Mutating a nanobody against a Streptomyces peptidase inhibitor

A tyrosine sits in a loop between two strands, each bearing a tryptophan, with acidic residues nearby. This is the site a nanobody addresses on the target, a Streptomyces protein of peptidase inhibitor family I36. All structures and binding effects described here are computed predictions, not laboratory measurements.

Target: MTRTPIRRRVAAVATTALLALGTGALSASPASAAPAGCPSGAACIYGGPDGSGGVTNQYWSRGVHKLYNQVGVHTVFNNQTDDWKFQLCRGSNGEDCDWTFYEGAWTDLDLTPFNSVIVSP

Starting nanobody: QVQLVESVGGLVQPGDSLRLSCAASGPTFGAIVLAWFRQVPGKEREFVSHILAKGRAKYADSVEGRFTISRDSAKRTVYLQMNTLAPEDTAAYYCAALNPRTTSPEKAEGYGSWGQGTLVTVSS

Predicted complex (target, then binder):
Amino acid sequence: MTRTPIRRRVAAVATTALLALGTGALSASPASAAPAGCPSGAACIYGGPDGSGGVTNQYWSRGVHKLYNQVGVHTVFNNQTDDWKFQLCRGSNGEDCDWTFYEGAWTDLDLTPFNSVIVSP
Amino acid sequence: QVQLVESVGGLVQPGDSLRLSCAASGPTFGAIVLAWFRQVPGKEREFVSHILAKGRAKYADSVEGRFTISRDSAKRTVYLQMNTLAPEDTAAYYCAALNPRTTSPEKAEGYGSWGQGTLVTVSS
């Protein structure tokens, strides 16, 4: 007597569930790679958007750092480790910080309103 | 704005495992802290887990050791592997994306985008 293995039920479930879950990925754009050039352990601002213009500002040390002449859209990348944060602040001394980059986060951001950054654990 | 779509949940027995997925779309997909919350009717949404862009994760005490959050950046998908399920895990599960204008990654108020939710029922 040959028994039909229960594998057919698993295969049917795998076909339906895997294809349905897999097609969910088709509704999303491919993820962009993190911008190049920011050393591990640093938070970085780039000269332009899309990782363009190279890294123009690197931040390694805890504290408030003033921003100068940051007009228009720039790539910002927090490549720090150990759950350190990088914040963009409207005040020049770390006041009114309304954009927080957690470990590994990056985006293009209009930096015109920002006048300081905070590096903190 | 980020759009979030959860997989179908399910009805399971105590001790079973279930894996949820959530597909993210939108312009900030590579930079986002992603999270799972859950809600029992009549109660506030409860933090379950979040994952940072580089994969660092945090868990509520009630699920640590049983649940695992992960992400696949190529597929723009976050997962919640739920092991050793118990009746107290019965809830609607929500995928969420952190509002970058806040510093509250363990509180629902810190999240700016939400999925519609998916029901997980663990029979008693």

Numbering runs sequentially along each chain, not by an antibody scheme. Each variant is made from, and compared with, the template: the best design so far.

Variant 1. Mutating Arg56 to Lys in CDR2 sharply reduces predicted binding. The arginine lies against the target's Asp82 and Asp83 and forms a salt bridge with Glu103; with lysine, the nanobody cannot be placed reliably. Charge alone seems insufficient, perhaps because this acidic patch needs arginine's reach and broad guanidinium group.

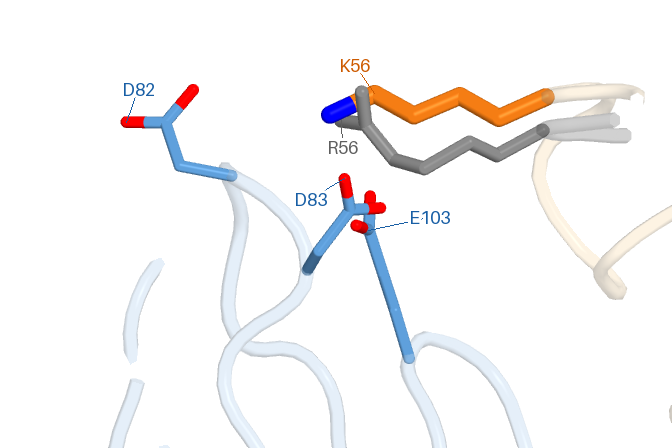
Arg56 to Lys beside the target's Asp82, Asp83 and Glu103, with the old side chain gray, the new one orange and target residues blue. Only one of the repeated predictions is pictured each time, with dashes for its possible hydrogen bonds; the text counts only contacts that most of the models share.

Variant 2. With Pro100 to Ser in CDR3, predicted affinity falls steeply. The proline rests on the target's Trp99 and makes a backbone hydrogen bond with Thr100. Serine yields no dependable complex, plausibly because it offers less nonpolar surface and loosens the loop.

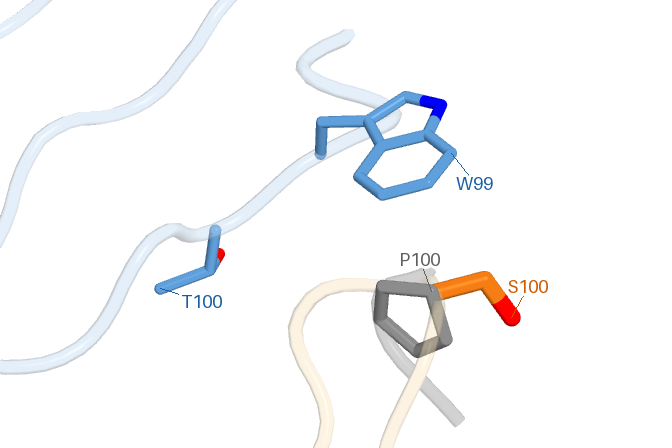
Pro100 to Ser, with the target's Trp99 and Thr100.

Variant 3. Arg56 to Ile makes the modelled interaction much weaker, and the binding geometry becomes uncertain. A short hydrocarbon side chain cannot replace the salt bridge to the target's Glu103. Together with the lysine result, this suggests a need for arginine itself.

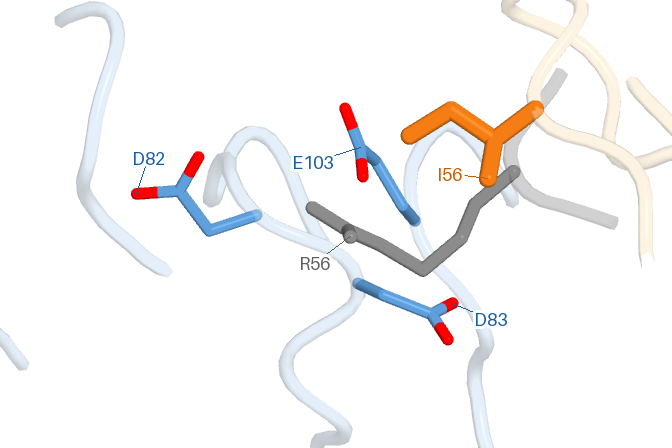
Arg56 to Ile, with the target's Asp82, Asp83 and Glu103.

Variant 4. Thr103 to Ile in CDR3 leaves the nanobody less likely to bind, by the model. The threonine only grazes the target's Gln87, Thr100 and Tyr102. The isoleucine's backbone hydrogen-bonds to Tyr102, but the nanobody shifts and its Arg101 moves from the target's Asp98 to Trp99. That rearrangement may cost more than the bond provides.

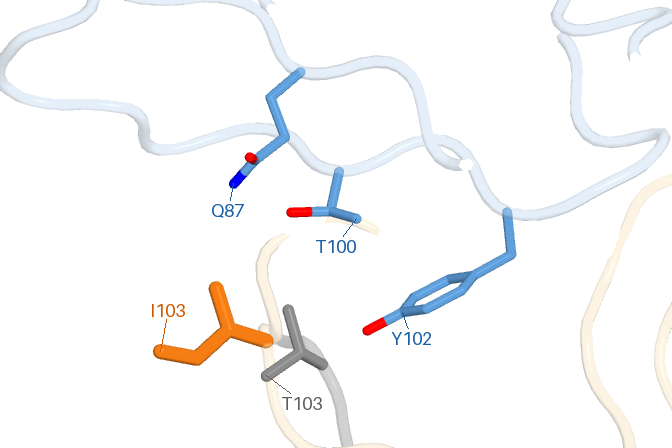
Thr103 to Ile, with the target's Gln87, Thr100 and Tyr102.

Variant 5. After Leu52 to Glu in CDR2, predicted binding is greatly reduced. The leucine sits lightly against the target's Asp83, Tyr102 and Glu103, whereas glutamate gives no trustworthy placement. Repulsion from the two neighboring acids is a likely cause.

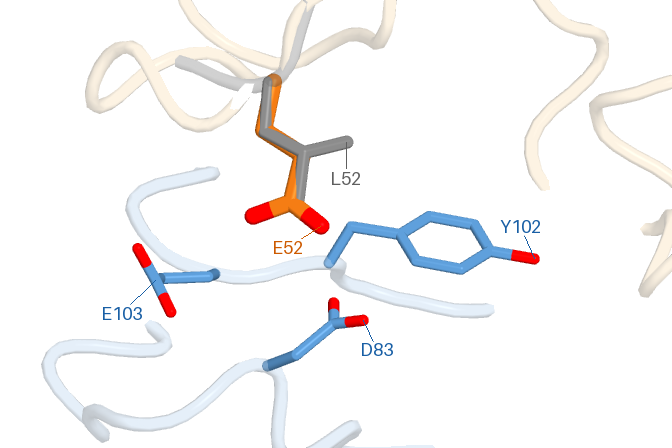
Leu52 to Glu, laid onto the earlier design's pose, with the target's Asp83, Tyr102 and Glu103.

Variant 6. Pro100 to Gly lowers predicted affinity, and the complex is again poorly defined. Like serine, glycine lacks the ring that meets the target's Trp99 and probably steadies the backbone. The starting design remains the template.

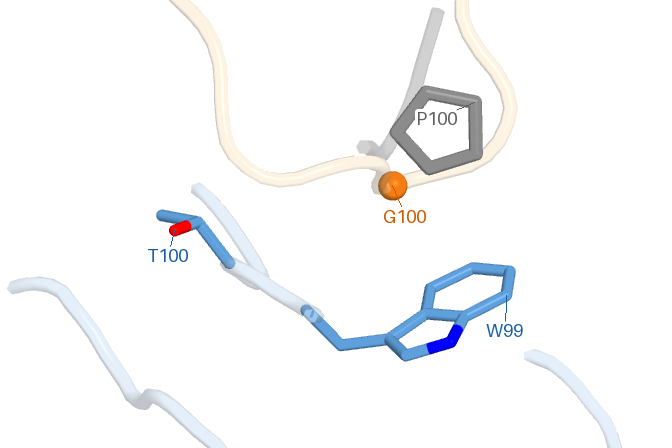
Pro100 to Gly, with the target's Trp99 and Thr100.

Variant 7. Gly30 to Asn in CDR1 makes the modelled interaction much stronger. Glycine scarcely reaches the target's Trp106; asparagine lies against it, pairs with its backbone and hydrogen-bonds to the backbone of the target's Ala31. The nanobody shifts: its own Ala31 also pairs with Trp106 and, along with Thr28, meets the target's Trp99. Anchoring CDR1 along the strand apparently outweighs losing the hydrogen bonds from the nanobody's Lys54 to the target's Asn79 and a framework contact at Arg76. This variant becomes the template.

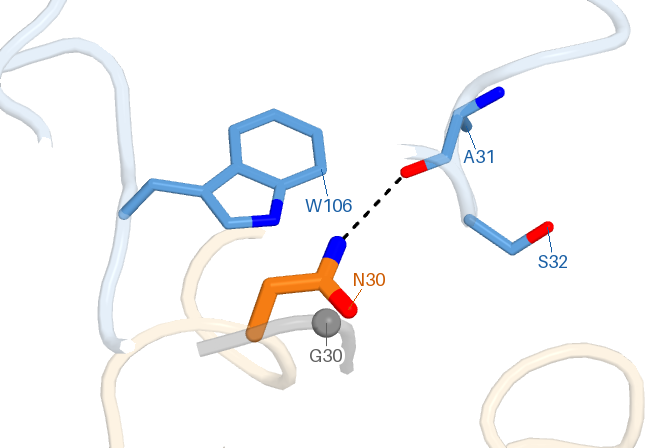
Gly30 to Asn, with the target's Ala31, Ser32 and Trp106.

Variant 8. With Thr28 to His in CDR1, predicted affinity rises. Threonine contacts the target's Trp99; histidine keeps that contact, reaches Thr107 and hydrogen-bonds to it. A polar ring seems well suited to bridging an aromatic side chain and a hydroxyl-bearing one. The nanobody's Arg101 also no longer sits near the like-charged Arg90 of the target. His28 is carried forward.

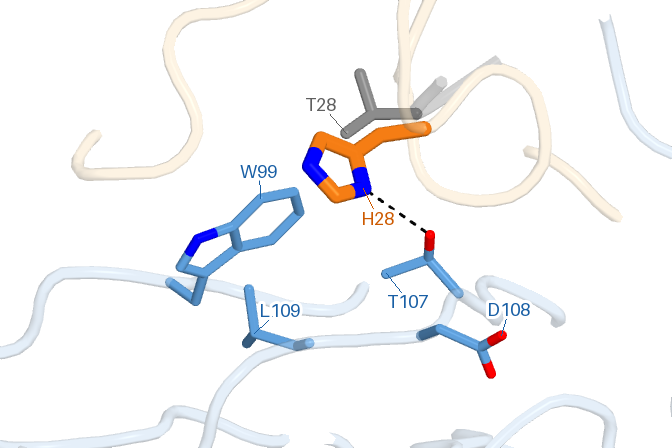
Thr28 to His, with the old binder laid onto the new pose, beside the target's Trp99, Thr107, Asp108 and Leu109.

Variant 9. Arg101 to Lys in CDR3 leaves predicted binding essentially unchanged. Arginine forms salt bridges with the target's Asp96 and Asp98, while lysine keeps only Asp98. The second bridge appears dispensable. The template retains arginine.

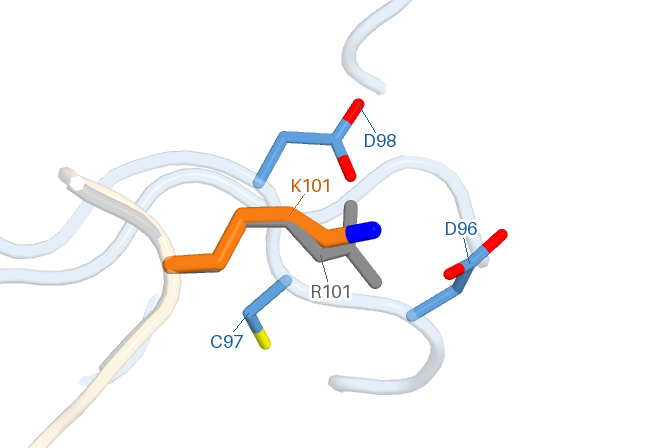
Arg101 to Lys, with the target's Asp96, Cys97 and Asp98.

Variant 10. Ala31 to Phe in CDR1, together with Thr102 to Ser in CDR3, improves predicted binding. Phenylalanine keeps alanine's contacts with the target's Trp99, Trp106 and Thr107 and extends to Thr100 and Phe101. Serine preserves threonine's backbone hydrogen bond to the target's Tyr102. The nanobody's Arg101 gains backbone hydrogen bonds to the target's Asp98 and Thr100, while Pro100 gives up one to Thr100. Added aromatic packing is a plausible explanation, but neither mutation is made alone. Both enter the template.

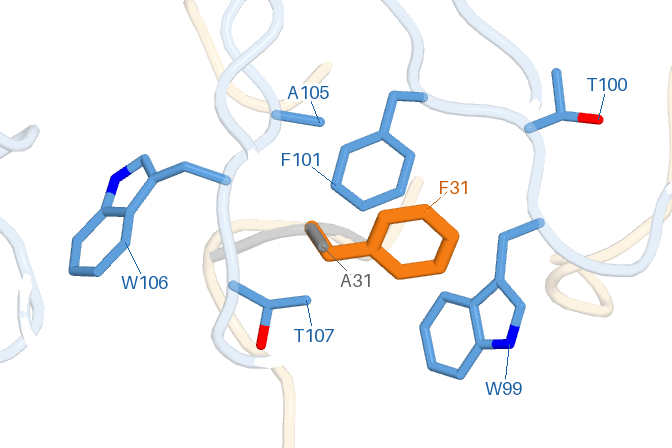
Ala31 to Phe, with the target's Trp99, Thr100, Phe101, Ala105, Trp106 and Thr107.

Variant 11. Ser104 to Tyr in CDR3 has little effect on predicted affinity. Both residues merely brush the target's Tyr102, so the added ring seems to find no partner. Serine stays.

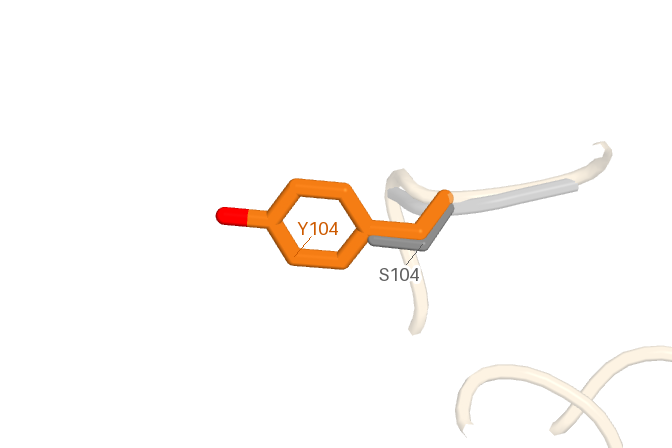
Ser104 to Tyr, with no target residue close enough to be drawn.

Variant 12. When His28 to Ala is combined with Ser102 to Gln, the modelled interaction gets weaker. Alanine loses the target's Trp99 and the hydrogen bond to Thr107, which it now hardly reaches. Glutamine keeps the backbone bond to the target's Tyr102, and the nanobody shifts so that its Thr103 adds another. Losing histidine is the likelier cause, though the pair cannot prove it.

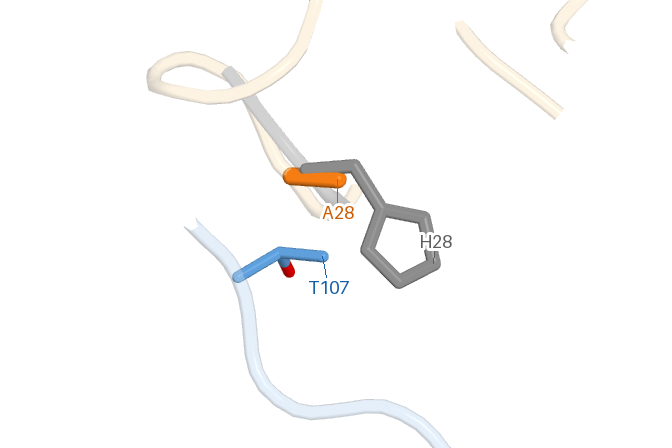
His28 to Ala, with the old binder laid onto the new pose, beside the target's Thr107.

Variant 13. Leu98 to Arg with Arg101 to Lys, both in CDR3, reduces predicted binding. Arg98 contacts the target's Tyr102 as leucine does, but the nanobody's Pro105 loses that ring. Lys101 stays against the target's Asp98 without the salt bridge, and loses Cys97 and the bond to Thr100. Since lysine was tolerated in an earlier template, suspicion falls on the charge placed beside the tyrosine, though either mutation could contribute.

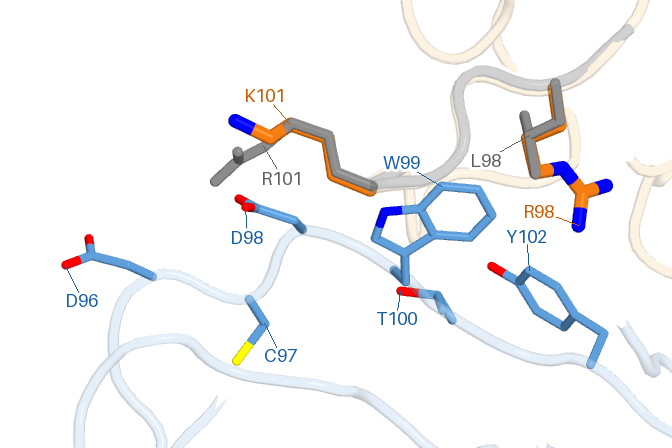
Leu98 to Arg and Arg101 to Lys, with the target's Asp96, Cys97, Asp98, Trp99, Thr100 and Tyr102.

Variant 14. Under Arg101 to His and Ser104 to Ile, predicted affinity holds about level. Histidine gives up the salt bridge to the target's Asp98 and the contact with Cys97, but keeps the backbone bonds to Asp98 and Thr100. Isoleucine, like serine, only skims the target's Tyr102. Backbone pairing may matter more than charge at position 101. Neither mutation is kept.

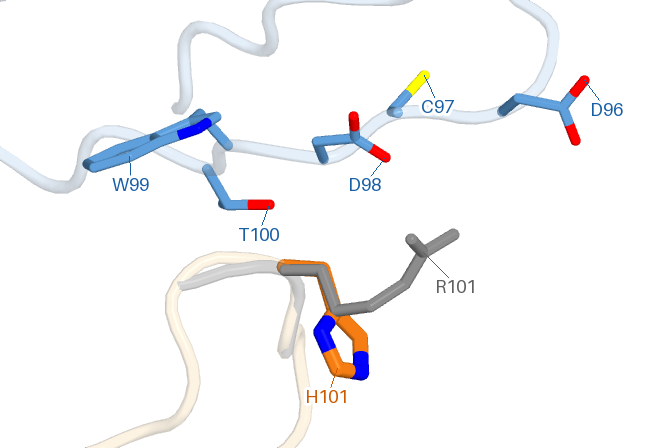
Arg101 to His, with the target's Asp96, Cys97, Asp98, Trp99 and Thr100.

Variant 15. Phe31 to Ile makes the nanobody far less likely to bind, by the model. Isoleucine still touches the target's Trp99, Phe101 and Thr107 and also packs against Ala105 and Trp106, but loses Thr100 and the backbone pairing with Trp106. The nanobody's Arg101 trades its backbone pairing with the target's Asp98 for a bond to the backbone of Cys97. Hydrophobicity is apparently not enough: branching next to the backbone may disturb a pairing that both alanine and phenylalanine allow.

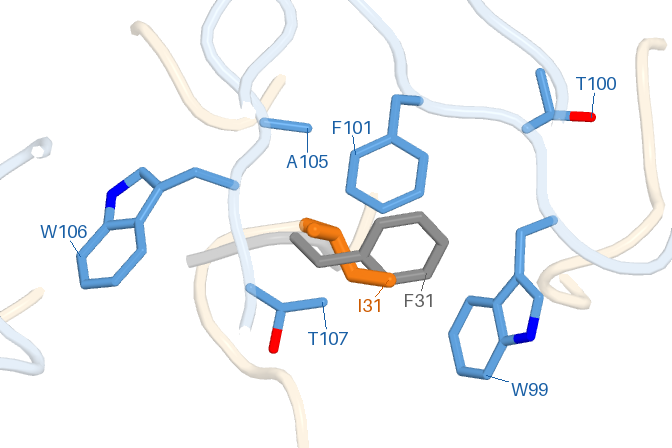
Phe31 to Ile, with the target's Trp99, Thr100, Phe101, Ala105, Trp106 and Thr107.

The best design is variant 10, carrying Thr28 to His, Gly30 to Asn, Ala31 to Phe and Thr102 to Ser. Its interface is modelled with confidence, and its predicted binding is far stronger than at the start.

Final nanobody: QVQLVESVGGLVQPGDSLRLSCAASGPHFNFIVLAWFRQVPGKEREFVSHILAKGRAKYADSVEGRFTISRDSAKRTVYLQMNTLAPEDTAAYYCAALNPRSTSPEKAEGYGSWGQGTLVTVSS

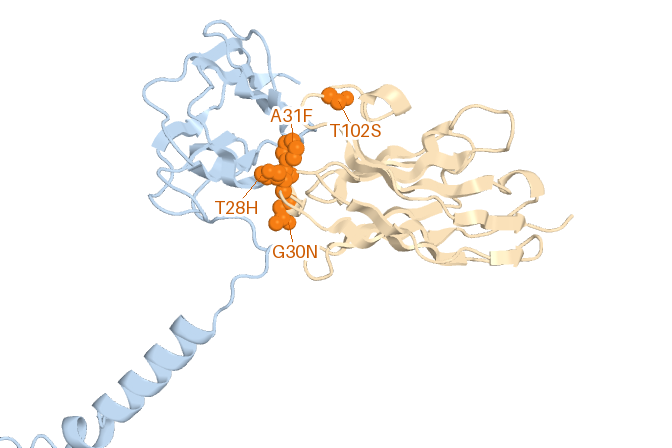
The final complex, with the target pale blue, the nanobody pale orange and side chains that differ from the start as orange spheres.

The predictions favor a nanobody whose backbone pairs with both target strands, through CDR1 at Trp106 and CDR3 at Asp98 and Thr100. In CDR1, they favor histidine at 28 between the target's Trp99 and Thr107, asparagine at 30 against Trp106, and phenylalanine at 31 reaching Phe101. They also favor keeping the nanobody's Pro100 on the target's Trp99, its Arg56 at the acidic patch, and its nonpolar Leu52 and probably Leu98 around the target's Tyr102. Nanobody positions 101 and 104 appear more tolerant. The changes to avoid are replacing Arg56 or Pro100, placing an acid at 52, and introducing isoleucine at 31 or 103.